# Nanobody mutations against a Chitinibacteraceae alpha-ribazole phosphatase

The target was alpha-ribazole phosphatase from Chitinibacteraceae.

Target sequence: MRIALIRHFPVKDAAGLCYGQLDLPLAHATRVADIQPLRMALPGAVRVYSSPLSRCWQLAQLLDLAAQADDRLQELDFGRWEGRRWDEIGAMALDEWIASGYAATHGGEGLTDLQERVWQWADELAAAGQPEAIAITHAGVIRALWSRTRAWDACLAQPVPYGEIQWLDWPGTGQPGGPTTDYP

Starting nanobody, numbered sequentially rather than by an antibody scheme: DVQLVESGGGSVQAGGSLRLSCAASGRTSSILQMAWFRQAPGKEREFVVAILRRSGTPSYADSVKGRFTISVDNAKDTVYLQMNSLKPEDTAVYYCAATFFPSYQSEEFQYWGLGTQVTVSS

Structure prediction before any mutation:
């Protein structure tokens, strides 16, 4: 199965904010300037899935896509960190989270919880014999999908640009994607 | 909590080399990625290069590939940028930045240095 993965566009007034599953809307300025190249690049007649969070759902609507919402495509639940600035959460709390192997130290979801629900979603589609899908989702979800066949550190090193299509074969061939030369 | 101090900027002729350093201090163990951004007069700040501290995995902007090399010394909490075959278009203030969450977008970096000037004359 081949998946077109799209990270939502920037959110309104969220610079430096940990938002996870907080329901923040797309930034107003992003709607007009950035949507047309993505709209022209997407395949037609393909099933579309979206995170139910407004920043993804609004993008699906702006692209005029008949998307099906799926809760498994939501960003990592950051628990009590949500709504705080990353600099307010602070270096000590982040260090503890990393040292735990990205466990739910913030009271939300751990990395393995994210991987399990996201992999279950992709496995269900592949098992149903679906040849292609479009998913409008979040950076953490895209990295979780990559991490089926790649070490997590390699997935973290790869940026996920807003509004760009990341193509993924699912299940993968077991060949890790290296850092790409397509970095802006 | 975290402070970044750049050094090694200066003036060189085209084709020359410079080595930038960025020393991090404070609670640095939470930093996953360190990066260099640059800003020329009248232009927006642009991504140059990043490195994931744990693996040493680098990512380069196309404009600097093959000319610039980033490295990290985790014992000193310091990143280095070796800049070779410098061009006048590389003239800018170079900023060290650090983030918990790897990105190319400057607004997603939590910690910034004050910058160091690099000037390349033809």
């Amino acid at each position: 199965m081949r998946i077109a993965l799209i990270r939502h566009f920037p959110v309104k007034d969220a610079a430096g904010l940990c938002y996870g599953q907080l329901d923040l809307p797309l930034a107003h300025a992003t709607r007009v300037a950035d949507i047309q190249p993505l709209r022209m690049a997407l395949p037609g007649a393909v099933r579309v899935y979206s995170s139910p969070l407004s920043r993804c759902w609004q993008l699906a609507q702006l692209l005029d896509l008949a998307a099906q919402a799926d809760d498994r495509l939501q960003e990592l639940d950051f628990g009590r960190w949500e709504g705080r600035r990353w600099d307010e959460i602070g270096a000590m709390a982040l260090d503890e989270w990393i040292a735990s192997g990205y466990a739910a130290t913030h009271g939300g979801e751990g990395l393995t919880d994210l991987q399990e629900r996201v992999w279950q979603w992709a496995d269900e589609l592949a098992a149903a014999g679906q040849p292609e899908a479009i998913a409008i989702t979040h950076a953490g979800v895209i990295r979780a999908l990559w991490s089926r066949t790649r070490a997590w550190d390699a997935c973290l090193a790869q940026p996920v640009p807003y509004g760009e299509i990341q193509w993924l074969d699912w299940p993968g061939t077991g060949q890790p994607g290296g850092p790409t030369t397509d970095y802006p | 909590d975290v402070q970044l101090v750049e050094s090694g900027g200066g003036s060189v002729q085209a084709g020359g080399s410079l080595r930038l350093s960025c020393a991090a201090s404070g609670r640095t163990s939470s930093i996953l990625q360190m990066a260099w951004f640059r800003q020329a007069p009248g232009k927006e700040r642009e991504f140059v290069v990043a490195i994931l501290r744990r693996s040493g995995t680098p990512s380069y902007a196309d404009s600097v590939k093959g000319r610039f090399t980033i490295s990290v010394d985790n014992a000193k909490d310091t990143v280095y940028l070796q800049m070779n075959s410098l061009k006048p278009e590389d003239t800018a203030v170079y900023y060290c930045a650090a983030t918990f969450f790897p990105s190319y977008q400057s607004e997603e970096f939590q910690y910034w240095g004050l910058g160091t000037q690099v000037t390349v004359s033809s």

All structures and binding outcomes here were computational estimates, and none was measured.

## The CDR3 flank and CDR2

In trial 1, the Q110E variant's affinity was estimated to be close to that of the starting design. Binder Q110, in CDR3, had only grazed target W86, and the glutamate put a negative charge near target D87. Any repulsion apparently cost little, but the mutation was not kept.

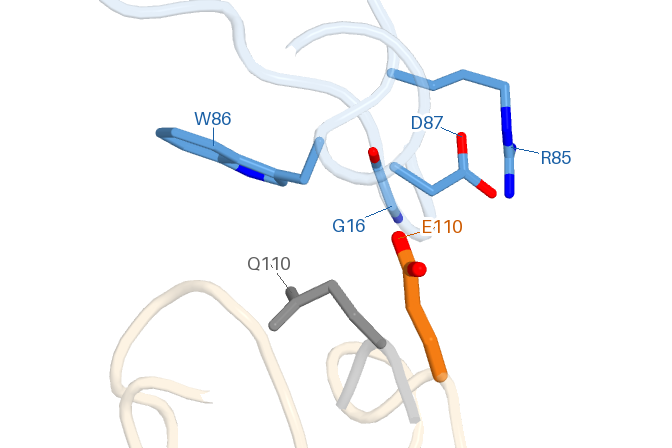
Q110E near target G16, R85, W86 and D87, with the old side chain gray, the new one orange and target residues blue. Each close-up shows one of several predicted models, with close polar atoms joined by dashes; the text goes by what most predictions agree on, which may be fewer bonds.

In trial 2, L52A had an unfavorable predicted effect on binding. The CDR2 leucine had rested against target D153 and A157, and with alanine the binder could not be placed reliably. The shorter side chain may have removed support that the starting pose needed.

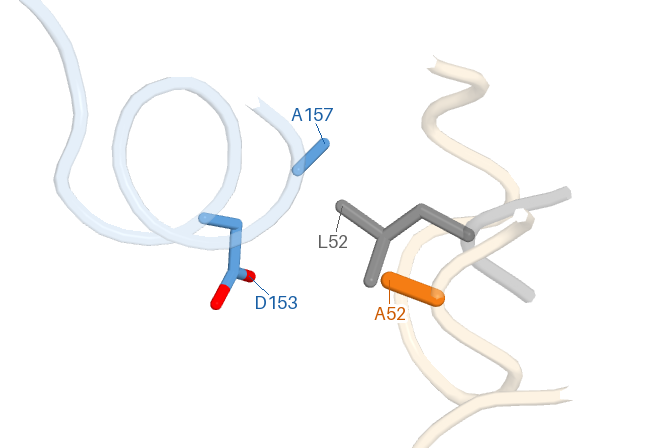
L52A with target D153 and A157.

With L52F and E108D in trial 3, the binder's hold was predicted to loosen. Binder E108, in CDR3, had formed a salt bridge with target R7 and a hydrogen bond with target Y162. Aspartate has less reach, and phenylalanine may have fitted poorly beside target A157, but the pose was too uncertain to blame either.

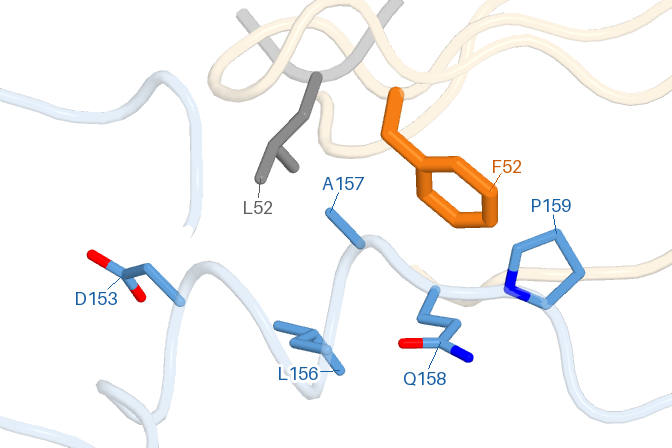
L52F with target D153, L156, A157, Q158 and P159.

Following E108M in trial 4, the modelled complex was less stable. No dependable pose emerged. Methionine is about as long as glutamate but cannot replace its salt bridge to target R7 and accepts hydrogen bonds poorly, so length alone seemed insufficient.

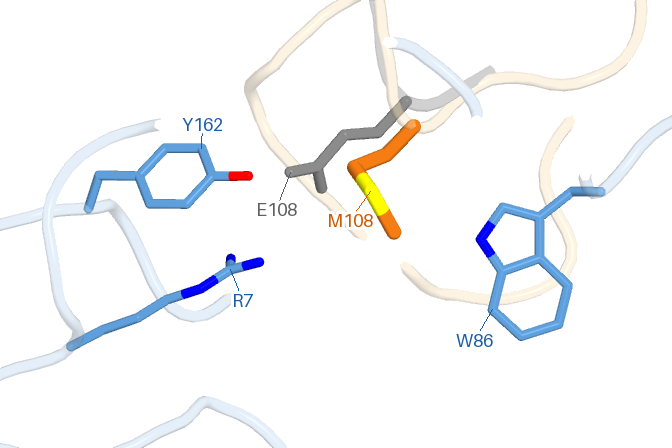
E108M with target R7, W86 and Y162.

## CDR1 and the patch around target Y162

After L32K in trial 5, the nanobody was predicted to bind more weakly. This CDR1 leucine had made a hydrophobic contact with target I98. Lysine would bring a charge to that nonpolar spot, a plausible penalty, although the variant's placement was unresolved.

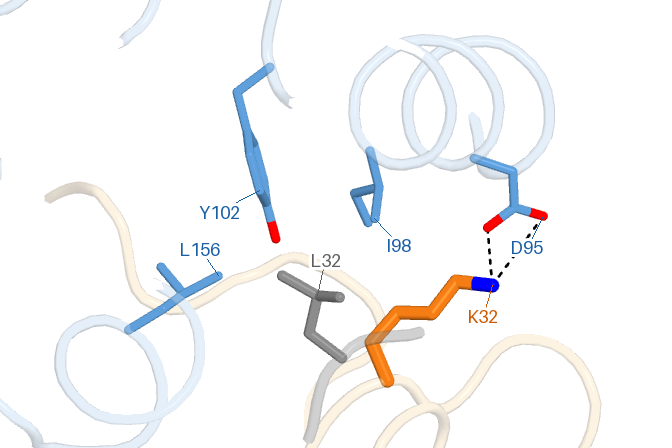
L32K with target D95, I98, Y102 and L156.

Carrying Q105Y in trial 6, the binder was predicted to bind far better than the starting design. The CDR3 glutamine had leaned against target Y162 alone. Tyrosine lay against both P161 and Y162 and hydrogen-bonded to the latter's backbone, so a broad ring with a polar tip seemed to suit this loop.

Elsewhere, binder K65 gained a salt bridge to target D182, while binder E108 lost its bridge to target R7, which was evidently dispensable here. This variant became the best design so far.

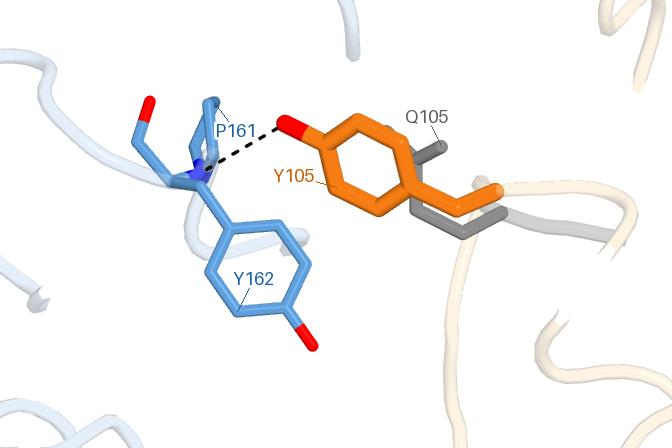
Q105Y with target P161 and Y162.

In trial 7, the affinity of the R54M, F100L and S103E variant was estimated to be far below that of the best design so far. Binder R54, in CDR2, had touched target I98. In CDR3, F100 had covered target W86, D87 and L94, while S103 had no consistent partner. Losing an aromatic ring or adding a charge could each have hurt, but no credible pose was available to distinguish them.

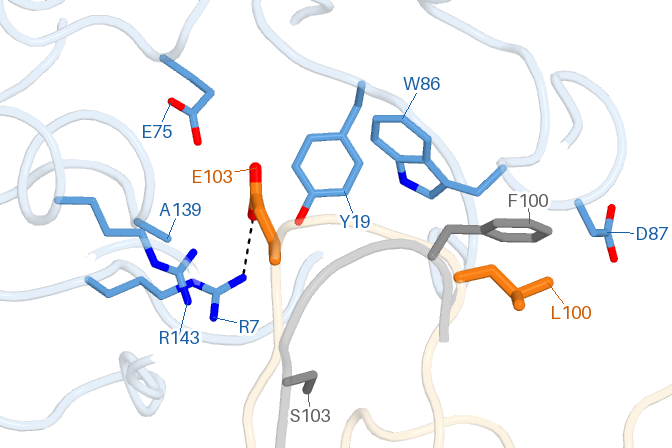
F100L and S103E with target R7, Y19, E75, W86, D87, A139 and R143.

In trial 8, S55T with E108D had an unfavorable computed effect on binding. Binder S55, in CDR2, had touched target D153, whereas threonine found no steady partner. The shorter D108 lost glutamate's hydrogen bond to target Y162 and only brushed that residue. Contacts from binder S30 to target A91 and binder F100 to target D87 also disappeared, so the damage could not be assigned to one site.

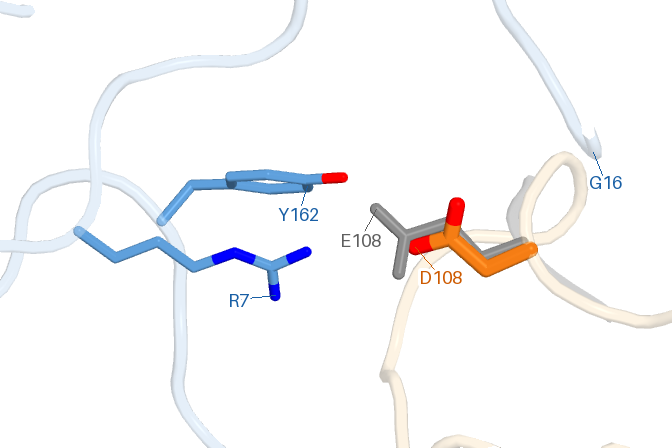
E108D with target R7, G16 and Y162.

## The surfaces around target W86 and A157

With L52D and Q110M in trial 9, the binder's hold was predicted to tighten greatly. M110 settled against target W86 and L94, where glutamine had only skimmed G16 and W86. D52 kept just a faint contact with target A157, where leucine had reached D153, L156 and A157.

The pose also shifted. Binder D1 met target G90 and A91, while binder S30, R54 and S55 lost their contacts with target A91, I98 and D153, respectively. Methionine's flexible, nonpolar chain looked the likelier source of the gain, but it was not tested alone. Both mutations were carried forward.

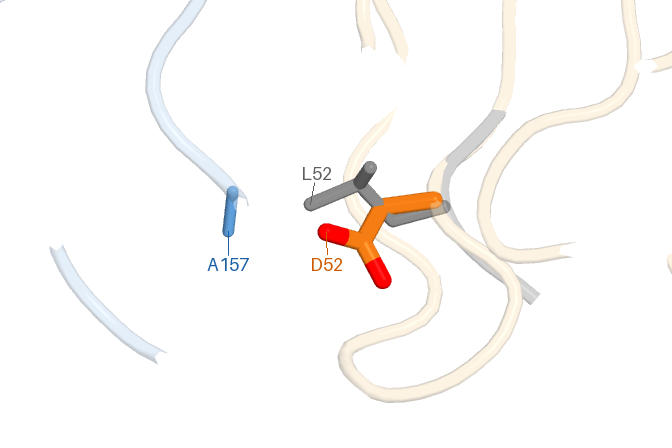
L52D beside target A157, with the old binder laid onto the new pose.

Following Y104G, E107D and M110E in trial 10, the modelled complex was much less stable. Binder Y104 had lain against target P159. Binder E107 had touched target A15 and hydrogen-bonded to G16, backbone to backbone, and to Y162. The mutations removed a ring, shortened an acid and put a charge where methionine had met target W86 and L94. Any could have contributed, and the resulting pose was uncertain.

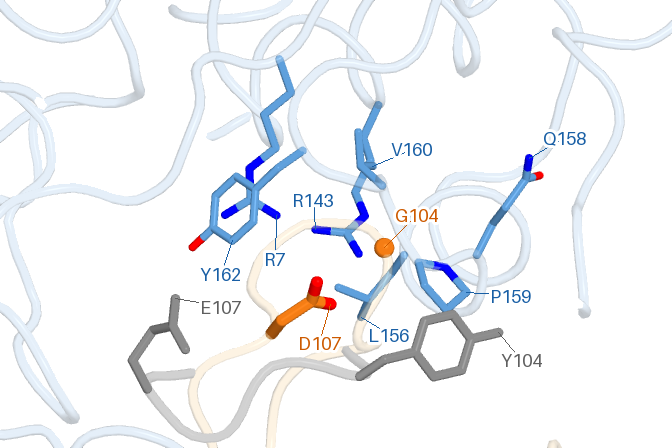
E107D and Y104G with target R7, R143, L156, Q158, P159, V160 and Y162, the variant laid onto the earlier design's pose.

## CDR3 beside target R143 and P159

After R27I, P102F and Y105W in trial 11, the nanobody was predicted to bind far more weakly. Binder R27, in CDR1, had touched target A91 and M92 and formed a salt bridge with D95, which isoleucine cannot make. Binder P102 had sat against target A157 and P159, its backbone hydrogen-bonded to R143. Phenylalanine might have crowded that site, and tryptophan lacked Y105's hydroxyl, but no reliable pose supported either explanation.

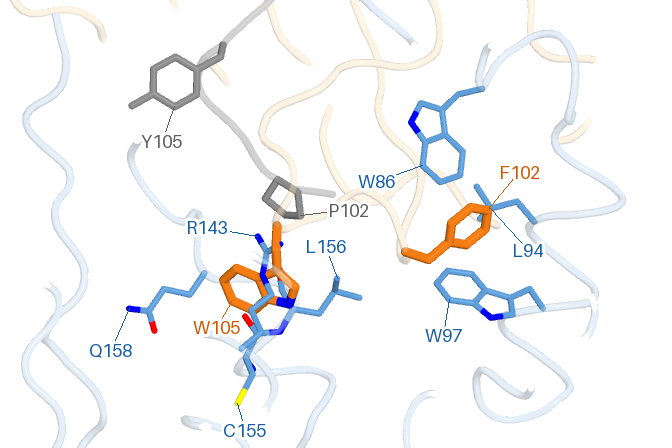
P102F and Y105W with target W86, L94, W97, R143, C155, L156 and Q158, the variant laid onto the earlier design's pose.

Carrying P102A and S103D in trial 12, the binder was predicted to bind far worse than the best design so far. The local contacts did not explain this well. Where serine had grazed target P159, D103 formed salt bridges with target R7 and R143, touched P159 and V160, and hydrogen-bonded to the V160 backbone.

However, A102 lacked proline's backbone hydrogen bond to target R143. Binder F101 also lost target W97 and L156, and binder L32 lost L156. The new charge pairs may not have repaid the lost hydrophobic contact and the cost of stripping water from an aspartate.

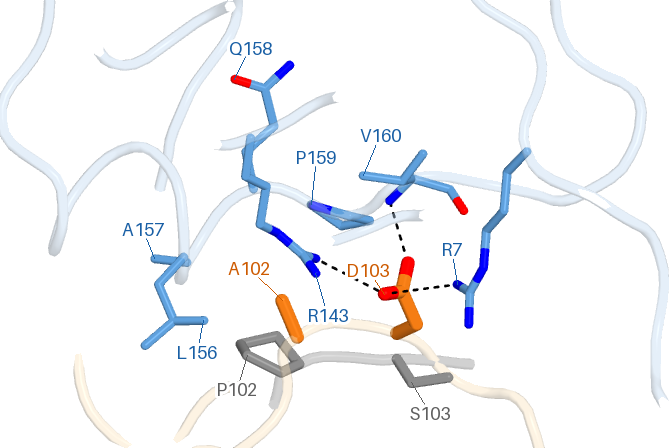
P102A and S103D with target R7, R143, L156, A157, Q158, P159 and V160.

In trial 13, the affinity of the R27V, F101M and F109S variant was estimated to be far below that of the best design so far. Valine could not keep the salt bridge to target D95, and methionine replaced a ring that had nestled among target W86, W97 and L156. Binder F109 had scarcely reached target G16, though it might have supported CDR3 itself. With the pose unresolved, these effects could not be separated.

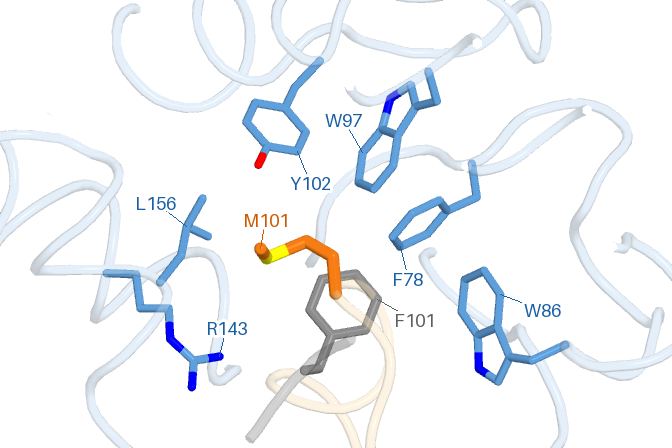
F101M with target F78, W86, W97, Y102, R143 and L156.

In trial 14, Y105D with M110Q had a strongly unfavorable predicted effect on binding. Aspartate removed the ring beside target P161 and Y162, and glutamine undid the methionine substitution beside target W86 and L94. No trustworthy pose was found, but the result was consistent with both patches preferring larger or less polar side chains.

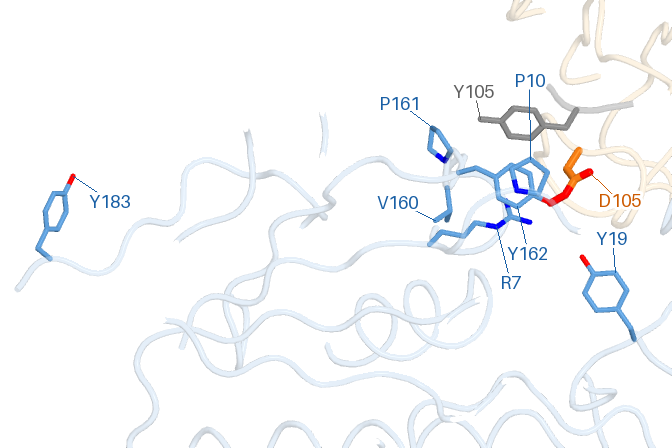
Y105D with target R7, P10, Y19, V160, P161, Y162 and Y183.

With D52L, P102A and S106A in trial 15, the binder's hold was predicted to tighten. The restored leucine sat against target A157, and binder position 106 had no steady partner before or after. A102 kept the backbone hydrogen bond to target R143, added one to the L156 backbone, and touched A157, Q158 and P159. Unlike proline, alanine has a backbone NH to donate, which could explain the added bond.

Binder F101 gained target R143, while binder F100 gained target W86 but lost I98, Y102 and L156. All three mutations were kept, with none individually proven. P102A's presence here made S103D the stronger suspect in trial 12.

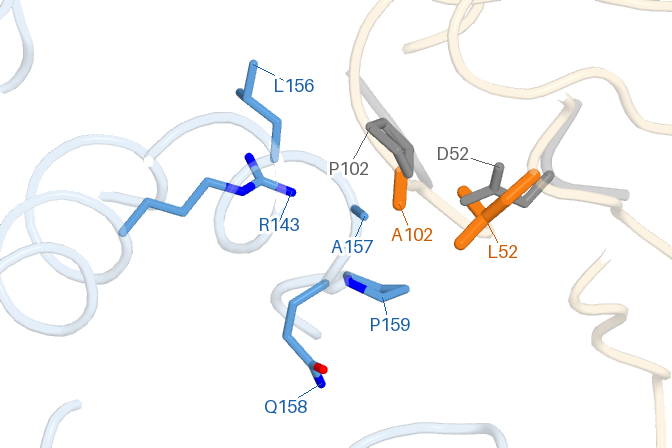
P102A and D52L with target R143, L156, A157, Q158 and P159.

Following Y104F in trial 16, the modelled complex was about as stable as before. Phenylalanine kept the contact with target P159 and added T181 and Y183, while binder Y111 reached target D87. The hydroxyl seemed unnecessary, but the extra contacts brought no clear gain, so tyrosine stayed.

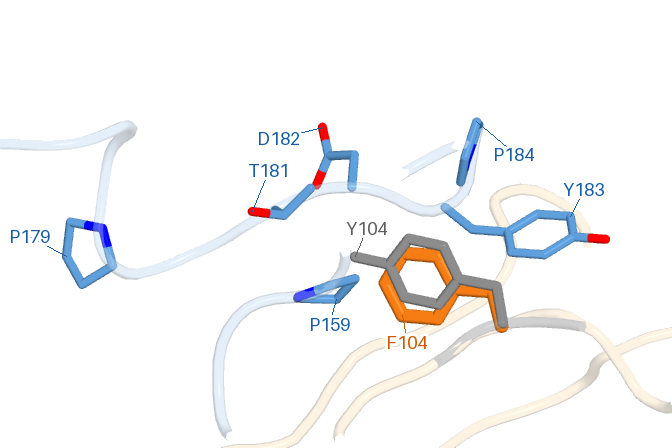
Y104F with target P159, P179, T181, D182, Y183 and P184.

## The interface as a whole

The best design overall came from trial 15 and differed from the start by P102A, Q105Y, S106A and Q110M. It was predicted to bind far better than the starting nanobody, with a confidently modelled interface.

Final sequence: DVQLVESGGGSVQAGGSLRLSCAASGRTSSILQMAWFRQAPGKEREFVVAILRRSGTPSYADSVKGRFTISVDNAKDTVYLQMNSLKPEDTAVYYCAATFFASYYAEEFMYWGLGTQVTVSS

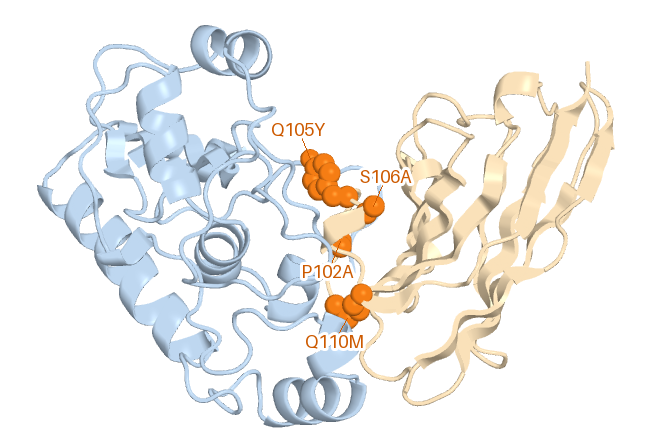
The final complex, with the target pale blue, the binder pale orange and side chains that differ from the start as orange spheres.

The predictions favored an interface carried mainly by CDR3. The clearest single gain was tyrosine at binder 105, against target P161 and Y162. Either tyrosine or phenylalanine suited binder 104, beside target P159. With less direct evidence, they favored binder F100 and M110 on the hydrophobic surface around target W86, F101 against target R143 and L156, and a small residue at binder 102 with its backbone free to hydrogen-bond.

Around that core, the favored design had leucines at binder 32 and 52 near target A157, binder R27 paired with target D95, and glutamates at binder 107 and 108 reaching target Y162 and R7. The predictions argued against lysine at binder 32, alanine at 52 and methionine at 108. Acids at 103, shortened glutamates and lost CDR3 rings also fared poorly, though only in combinations. New salt bridges were no guarantee of better predicted binding when hydrophobic contacts were lost with them.